Mutating a minibinder against a Rha family transcriptional regulator

The target, a Rha family transcriptional regulator or possibly one domain of it: MRLLVKKSNGQPVVTTDVIANEFGRDHKNVLQNVRELIESRHLGGLDFKPSSYISKQNKELPCYELTERGFLIAMPFIGGDKARDGQVRLVDSFIKFREKATKESQIQLERERSRVEYRPMTDAIKNSREQDGKETEHFHYSNEADLINDVVLGMKSAKFKKNNDIGKSEAIRDYLTEWQIKAITELQRANTVLISMGWDREQRKQALKGIFDKNYRNPLIEEQARLNS

The starting design, an 89-residue minibinder: SKEAEEIEDDIAFAAQEFIMFGITMQELIDVNEKIIKLLEKLKKYVDKKEKKEVEADLKLLKKLLDKAEDGDDDAGDEFMAWMKELLRQ

Here is the predicted structure of the unmutated complex.
């Protein structure tokens, strides 16, 4: 998929040379239209930025970067043999950029929540075992993580890594979907409470499956279908 | 025999490697499986008395493996104790 919109100072922009190409219009004419909108103050200082691009002859030439707002304001005044198709592609590119940026932010937030909920769970495991006079090894924590992974992913961490060509030293969390992370995070939180209440592993497993089936199974099925399309 | 001693050394090395560097339950399961395979091989090179002892260890470790694969922490603890006792020799 070709991205017609790029990131500049944390913001999606399109350059006037790209607009010209997509609209089938000479860049000189696109520049003139943009300059006229700047001079008439229909484009403000937040809508555009002077920039440059590399021509077909490998020369650096001037252009404007337009924000989404800048492009949408300028778009009706730029003609060209391909203008109708060009505007659809560019509008869709800005929409896709916005959707992707939103999704990435949501996934990042869910990853942080998962990390925050993991520590209370491991503390609860350690405390529960100390009450029984038992020491805790690292494999006790991974065993509990795999209880949750088995409920949400249908497999333990090692098998998930093998099936997805993930290195043994890598964290699976970086390869999970938004809904997979949401489910794991909630089940970590729920399991912490159940461990603290003294529930045994089989009781906890059945409760976690119940929570998963009620709240996460269908969203995950729908997410997986969408990602595979 | 020389073969038996080599296999016993391989078992001890596998146990020591997990105790020193192992982190996950899957690694514990993997070393349990590895030691079972080595014990099956060891049966071929030991006398009748030792063979009976190896078969008892195999029965125990196979039981612990099945339970550990189901997430039984106590089976994991018992296998750890078995390996530590092995290395105490």
């Amino acid at each position: 998929m070709r991205l017609l919109v790029k990131k500049s100072n944390g913001q999606p922009v399109v350059t006037t040379d790209v607009i010209a190409n997509e609209f089938g219009r000479d860049h000189k004419n696109v520049l003139q239209n943009v300059r006229e909108l700047i001079e008439s103050r229909h484009l403000g200082g937040l809508d555009f930025k002077p920039s440059s691009y590399i021509s077909k002859q490998n020369k650096e030439l001037p252009c404007y970067e337009l924000t989404e707002r800048g492009f949408l304001i300028a778009m009706p005044f730029i003609g060209g043999d391909k203008a109708r198709d060009g505007q659809v592609r560019l509008v869709d590119s800005f929409i896709k950029f916005r959707e992707k940026a939103t999704k990435e932010s949501q996934i990042q937030l869910e990853r942080e929540r998962s990390r925050v909920e993991y520590r209370p769970m491991t503390d609860a495991i350690k405390n529960s075992r100390e009450q029984d006079g038992k020491e805790t090894e690292h494999f006790h924590y991974s065993n509990e993580a795999d209880l949750i992974n088995d409920v949400v992913l249908g497999m333990k961490s090692a098998k998930f890594k093998k099936n997805n060509d993930i290195g043994k030293s890598e964290a699976i969390r970086d390869y999970l979907t938004e809904w997979q992370i949401k489910a794991i995070t909630e089940l970590q939180r729920a399991n912490t409470v159940l461990i603290s209440m003294g529930w045994d592993r089989e009781q906890r497993k059945q409760a976690l499956k119940g929570i998963f089936d009620k709240n996460y199974r269908n969203p995950l099925i729908e997410e997986q279908a969408r990602l595979n399309s | 025999s020389k073969e038996a001693e080599e296999i016993e050394d391989d078992i001890a090395f596998a146990a020591q490697e997990f105790i020193m560097f192992g982190i996950t339950m899957q690694e514990l399961i993997d070393v349990n499986e590895k030691i079972i395979k080595l014990l099956e091989k060891l049966k071929k090179y030991v006398d009748k008395k030792e063979k009976k002892e190896v078969e008892a260890d195999l029965k125990l470790l196979k039981k612990l493996l099945d339970k550990a694969e189901d997430g039984d922490d106590d089976a994991g603890d018992e296998f750890m104790a078995w390996m530590k006792e092995l290395l105490r020799q």

The site is largely helical and centres on target residues His138, Phe139, His140, Ser142 and Asn143, with Arg129, Lys134, Lys156, Ala158 and Arg201 also taking part. The binder meets it mainly with helices 2 and 4 and the loops leading into them. Every structure and outcome described here is computed, not measured. Each trial alters the running best, which at first is the starting design.

Trial 1. Q: What happens with serine in place of Gly71, leucine in place of Asp73 and isoleucine in place of Asp74? The loop backbone at Gly71 hydrogen-bonds to target Asn143 and Arg201. In helix 4, Asp73 touches target His140 and hydrogen-bonds to Asn143, while Asp74 forms a salt bridge with target Lys134.
A: Predicted affinity falls sharply, and no reliable pose emerges. Lost polar contacts or a less flexible loop could be responsible, but the effects cannot be separated.

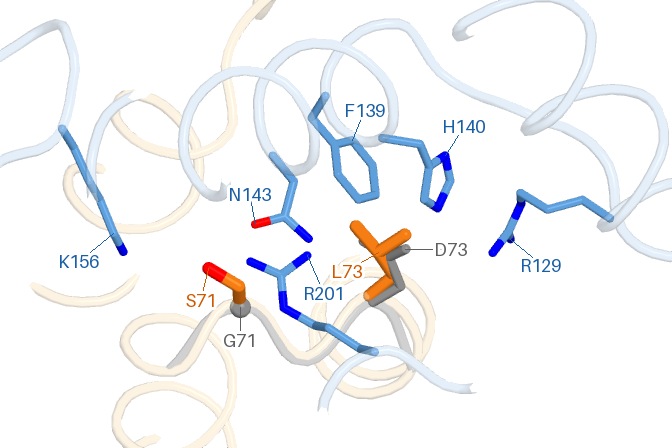
Leucine in place of Asp73 and serine in place of Gly71, overlaid on the earlier pose near target His140, Asn143 and Arg201, with old side chains gray, new ones orange and target residues blue. Dashes in these pictures mark polar contacts in a single prediction; the description keeps to bonds found in a majority of the models.

Trial 2. Q: How does glutamate in place of Asp77 fare? This helix 4 aspartate makes a salt bridge with target Arg129 and a hydrogen bond to target His140.
A: Computed binding goes far down. The binder can no longer be placed with confidence. Since the charge is unchanged, the extra methylene probably carries the carboxylate out of position for its partners.

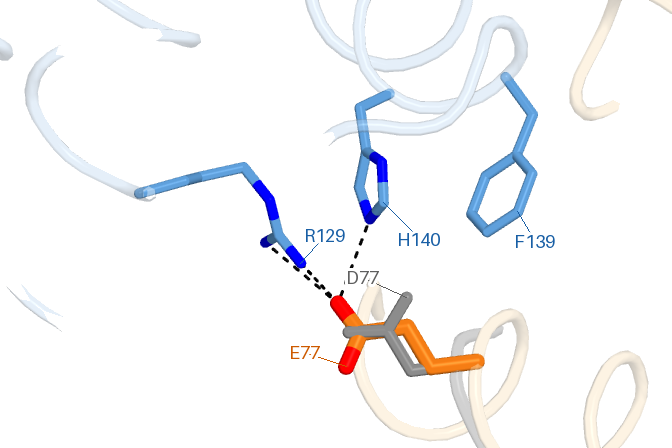
Glutamate in place of Asp77, with target Arg129, Phe139 and His140.

Trial 3. Q: What does glutamate in place of Ile23 do? In the loop before helix 2, Ile23 rests against target His138, and its backbone hydrogen-bonds to that of target Phe139.
A: The mutation is predicted to be neutral and is not kept. The backbone bond survives while the His138 contact disappears, suggesting that isoleucine's packing adds little.

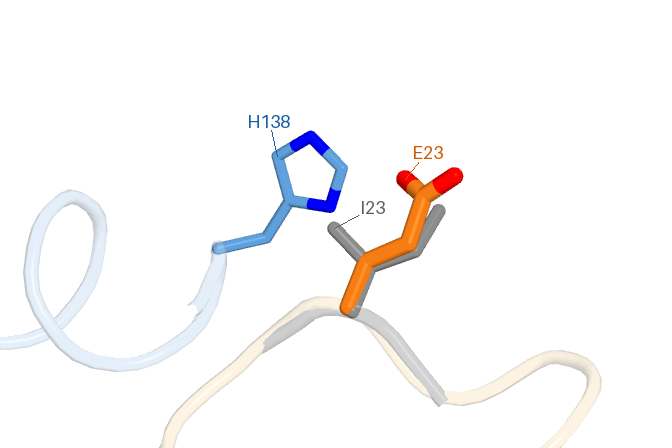
Glutamate in place of Ile23, with target His138.

Trial 4. Q: What about isoleucine in place of Lys41, a helix 2 residue with no lasting target contact?
A: Predicted affinity falls steeply, and the pose becomes uncertain. The interface contacts do not explain this result.

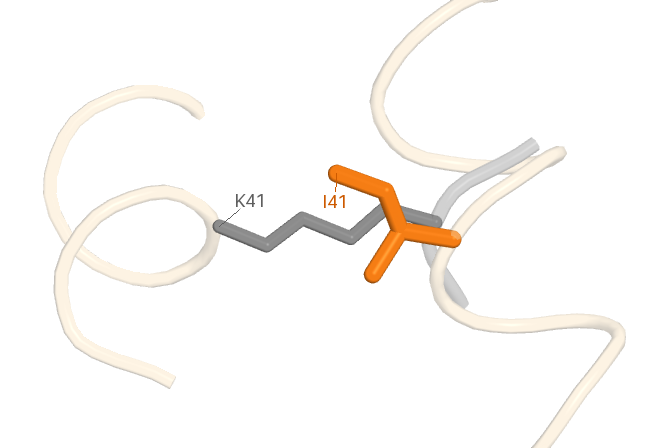
Isoleucine in place of Lys41, overlaid on the earlier pose, with no target residue close enough to draw.

Trial 5. Q: What follows from glutamate in place of Gln26, methionine in place of Asp73 and glutamate in place of Asp77? Gln26, in helix 2, lies against target Ala158, and the aspartates together engage target Arg129, His140 and Asn143.
A: The combination is predicted to be strongly deleterious, leaving no dependable pose. Glu77 alone does similar harm in trial 2, so the other mutations cannot be judged.

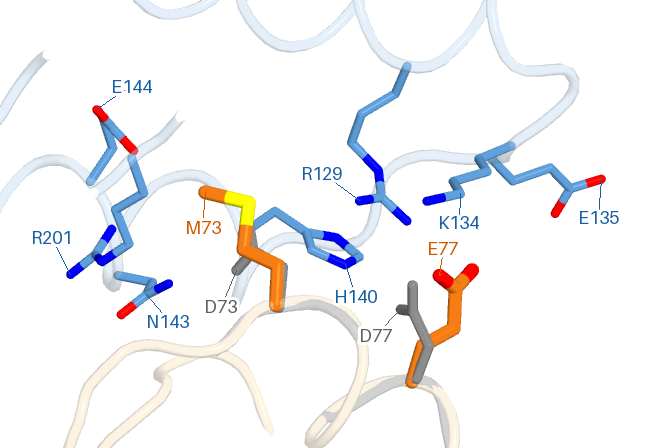
Methionine in place of Asp73 and glutamate in place of Asp77, overlaid on the earlier pose near target Arg129, His140 and Asn143.

Trial 6. Q: How does arginine in place of Ile23 fare, where isoleucine touches target His138 and pairs with the backbone of target Phe139?
A: Predicted affinity rises, and this variant becomes the running best. Arg23 keeps those contacts and adds a hydrogen bond to His138. Its long aliphatic stem probably supplies the packing while its polar tip bonds to the histidine.

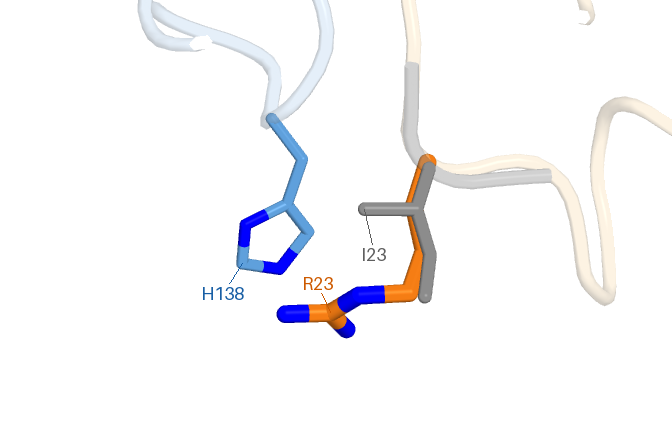
Arginine in place of Ile23, with target His138.

Trial 7. Q: What happens with lysine in place of Ala12, which sits in helix 1 without consistently touching the target?
A: Computed binding goes up, and Lys12 joins Arg23 in the running best. The lysine makes no lasting target contact either, so the contacts leave the gain unexplained.

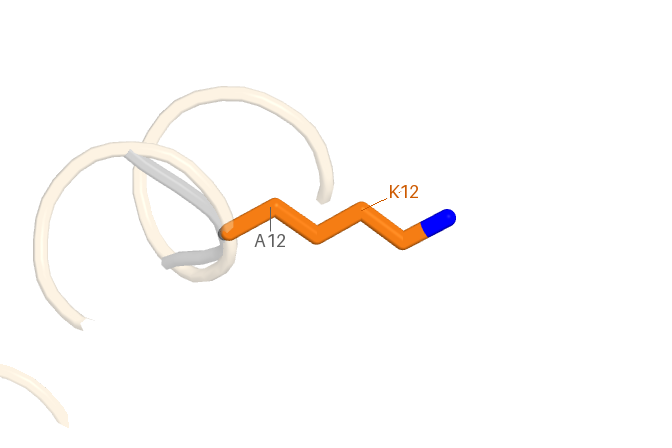
Lysine in place of Ala12, with no target residue close enough to draw.

Trial 8. Q: What does aspartate in place of Arg23 do? The arginine both touches and hydrogen-bonds to target His138, alongside its backbone bond to target Phe139.
A: Predicted affinity falls a long way, so Arg23 stays. The binder shifts on the target, and Asp23 retains only the backbone bond. Aspartate is probably too short to engage His138 as arginine does. Negative charge alone is a less likely cause, since glutamate here matches isoleucine in trial 3.

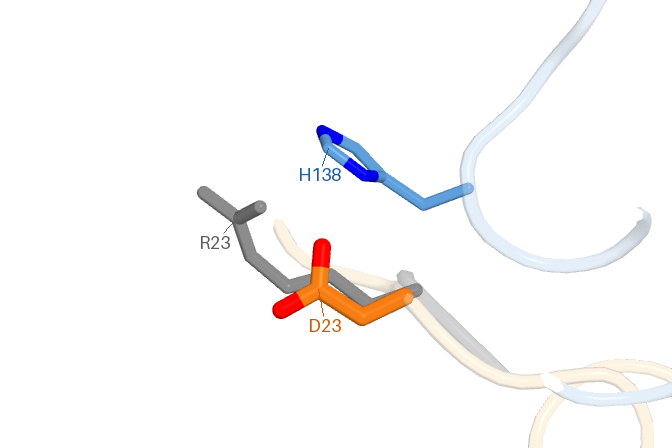
Aspartate in place of Arg23, with target His138.

Trial 9. Q: What about methionine in place of Gly76, a helix 4 residue that only grazes target Phe139?
A: Computed binding goes down sharply, with no trustworthy placement of the binder. The space beside the aromatic ring may be too small for a long side chain.

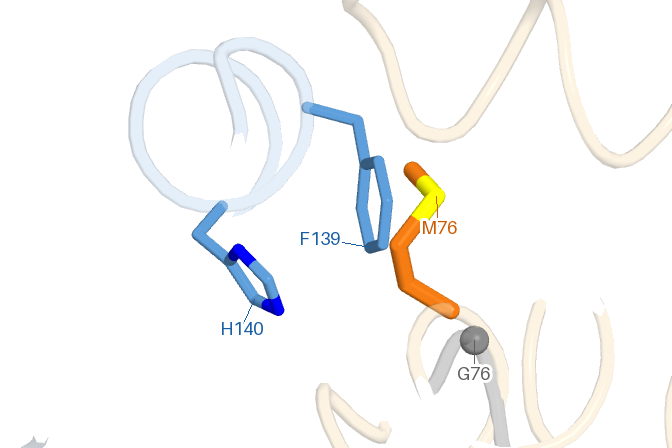
Methionine in place of Gly76, overlaid on the earlier pose near target Phe139 and His140.

Trial 10. Q: What comes of isoleucine in place of Leu28, which leans on target Phe139 from helix 2?
A: The mutation is predicted to be deleterious. Ile28 still touches Phe139, so no lost contact accounts for this. Branching nearer the backbone may suit the ring or the helix less well.

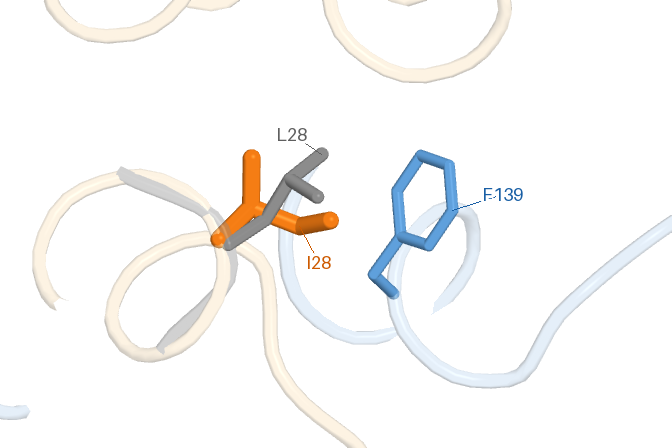
Isoleucine in place of Leu28, with target Phe139.

Trial 11. Q: What happens with aspartate in place of Phe13, glutamate in place of Lys37 and alanine in place of Gly76? Phe13 in helix 1 and Lys37 in helix 2 have no persistent target contact, while Gly76 just brushes target Phe139.
A: Predicted affinity rises, and all three mutations enter the running best. Ala76 now packs against Phe139, as does binder Phe18, and binder Asp73 no longer lies near the like charge of target Glu144. Asp13 and Glu37 make no regular target contact. Alanine's methyl group plausibly fills a small gap and steadies the helix, but no trial isolates it.

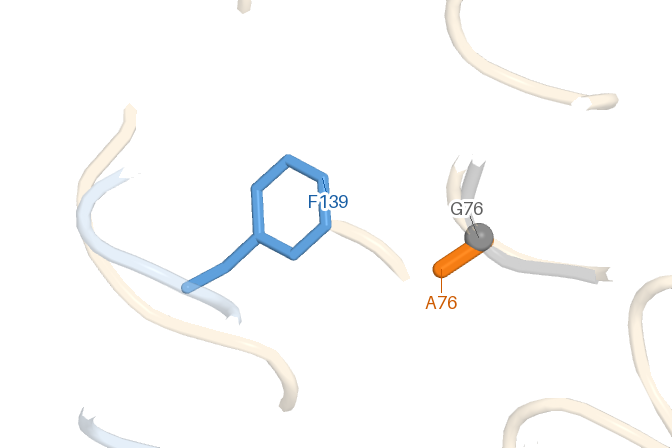
Alanine in place of Gly76, with target Phe139.

Trial 12. Q: How does tyrosine in place of Ala76 fare, where the alanine sits against target Phe139?
A: It is predicted to be severely deleterious, and Ala76 stays. No reliable pose is found. Together with methionine in trial 9, this suggests that bulky side chains here crowd Phe139.

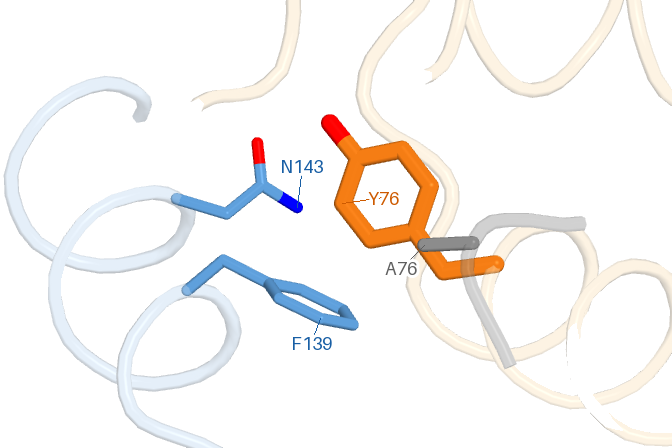
Tyrosine in place of Ala76, with target Phe139 and Asn143.

Trial 13. Q: What does tryptophan in place of Asp74 do, given the aspartate's salt bridge from helix 4 to target Lys134?
A: Computed binding is about unchanged, and the running best keeps Asp74. Trp74 finds no lasting partner on the target, so the salt bridge appears to contribute little.

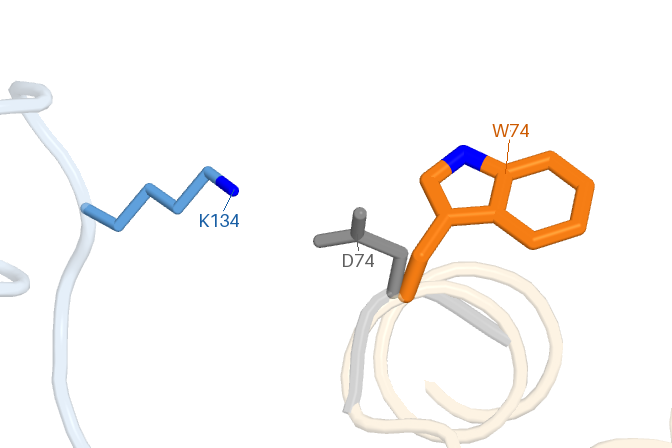
Tryptophan in place of Asp74, with target Lys134.

Trial 14. Q: What about valine in place of Arg23, the loop residue that lies against target His138 and hydrogen-bonds to it and to the target Phe139 backbone?
A: Predicted affinity falls greatly. Val23 preserves the packing and the backbone bond but lacks the hydrogen bond to His138, which points to that bond as arginine's likely advantage.

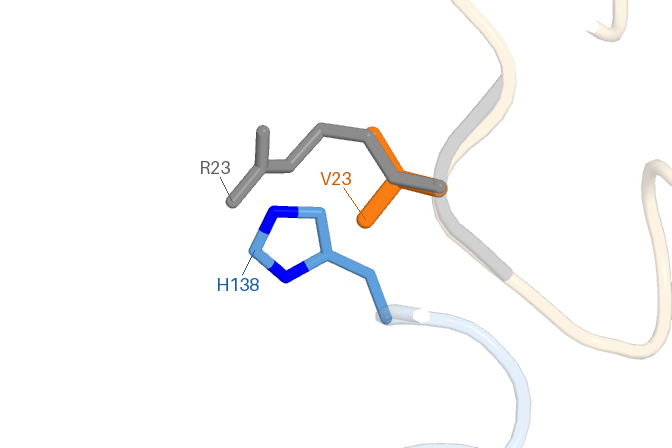
Valine in place of Arg23, with target His138.

Trial 15. Q: What follows from asparagine in place of Arg23, aspartate in place of Glu27 and leucine in place of Asn32? Arg23 engages target His138 and Phe139, while Glu27 and Asn32, in helix 2, have no consistent target partner.
A: Computed binding goes down, and the set is not kept. Asn23 holds only the backbone bond to Phe139, Asp27 gains a salt bridge with target Lys168, and Leu32 makes no lasting contact. Losing the His138 contacts is the likely cost. The new salt bridge may soften it, though this is not tested separately.

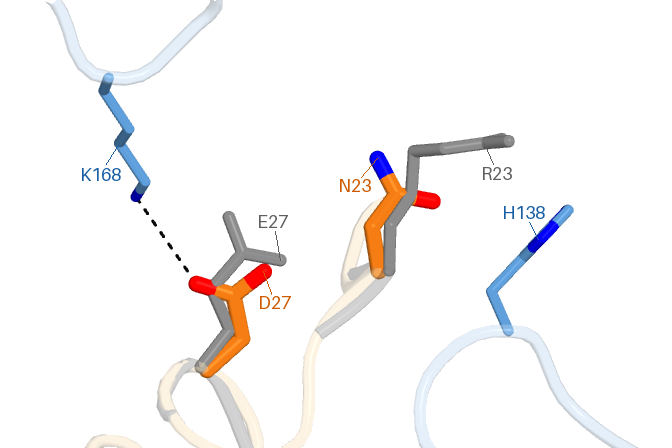
Asparagine in place of Arg23 and aspartate in place of Glu27, with target His138 and Lys168.

The overall best is the design from trial 11, carrying Lys12, Asp13, Arg23, Glu37 and Ala76. Its predicted binding is far better than the starting design's, and its interface is modelled with confidence.

Its sequence: SKEAEEIEDDIKDAAQEFIMFGRTMQELIDVNEKIIELLEKLKKYVDKKEKKEVEADLKLLKKLLDKAEDGDDDAADEFMAWMKELLRQ

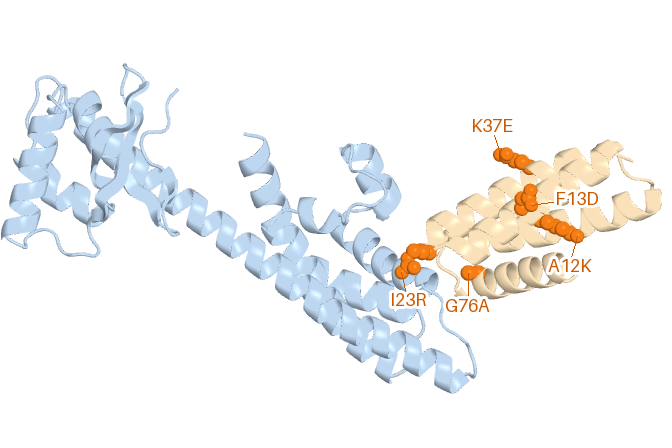
The whole final complex, with the target pale blue, the binder pale orange and the side chains that differ from the start as orange spheres.

The predictions favor a binder that surrounds target Phe139 with closely fitted nonpolar side chains, here Phe18, Met25, Leu28, Ala76 and Met80. Leucine is preferred to isoleucine at binder position 28, and position 76 needs a small residue. At position 23, arginine is the best residue tried, apparently because it both packs against target His138 and hydrogen-bonds to it.

Around this patch, the predictions favor keeping binder Asp77 for target Arg129 and His140. Binder Gly71 and Asp73, which bond to target Asn143, are prudent to retain, although neither is changed alone, whereas Asp74 seems replaceable. Away from the contacts, lysine is favored at binder positions 12 and 41 for unclear reasons. The changes to avoid are bulk at position 76, a longer acid at 77, and side chains at 23 that give up the hydrogen bond to target His138.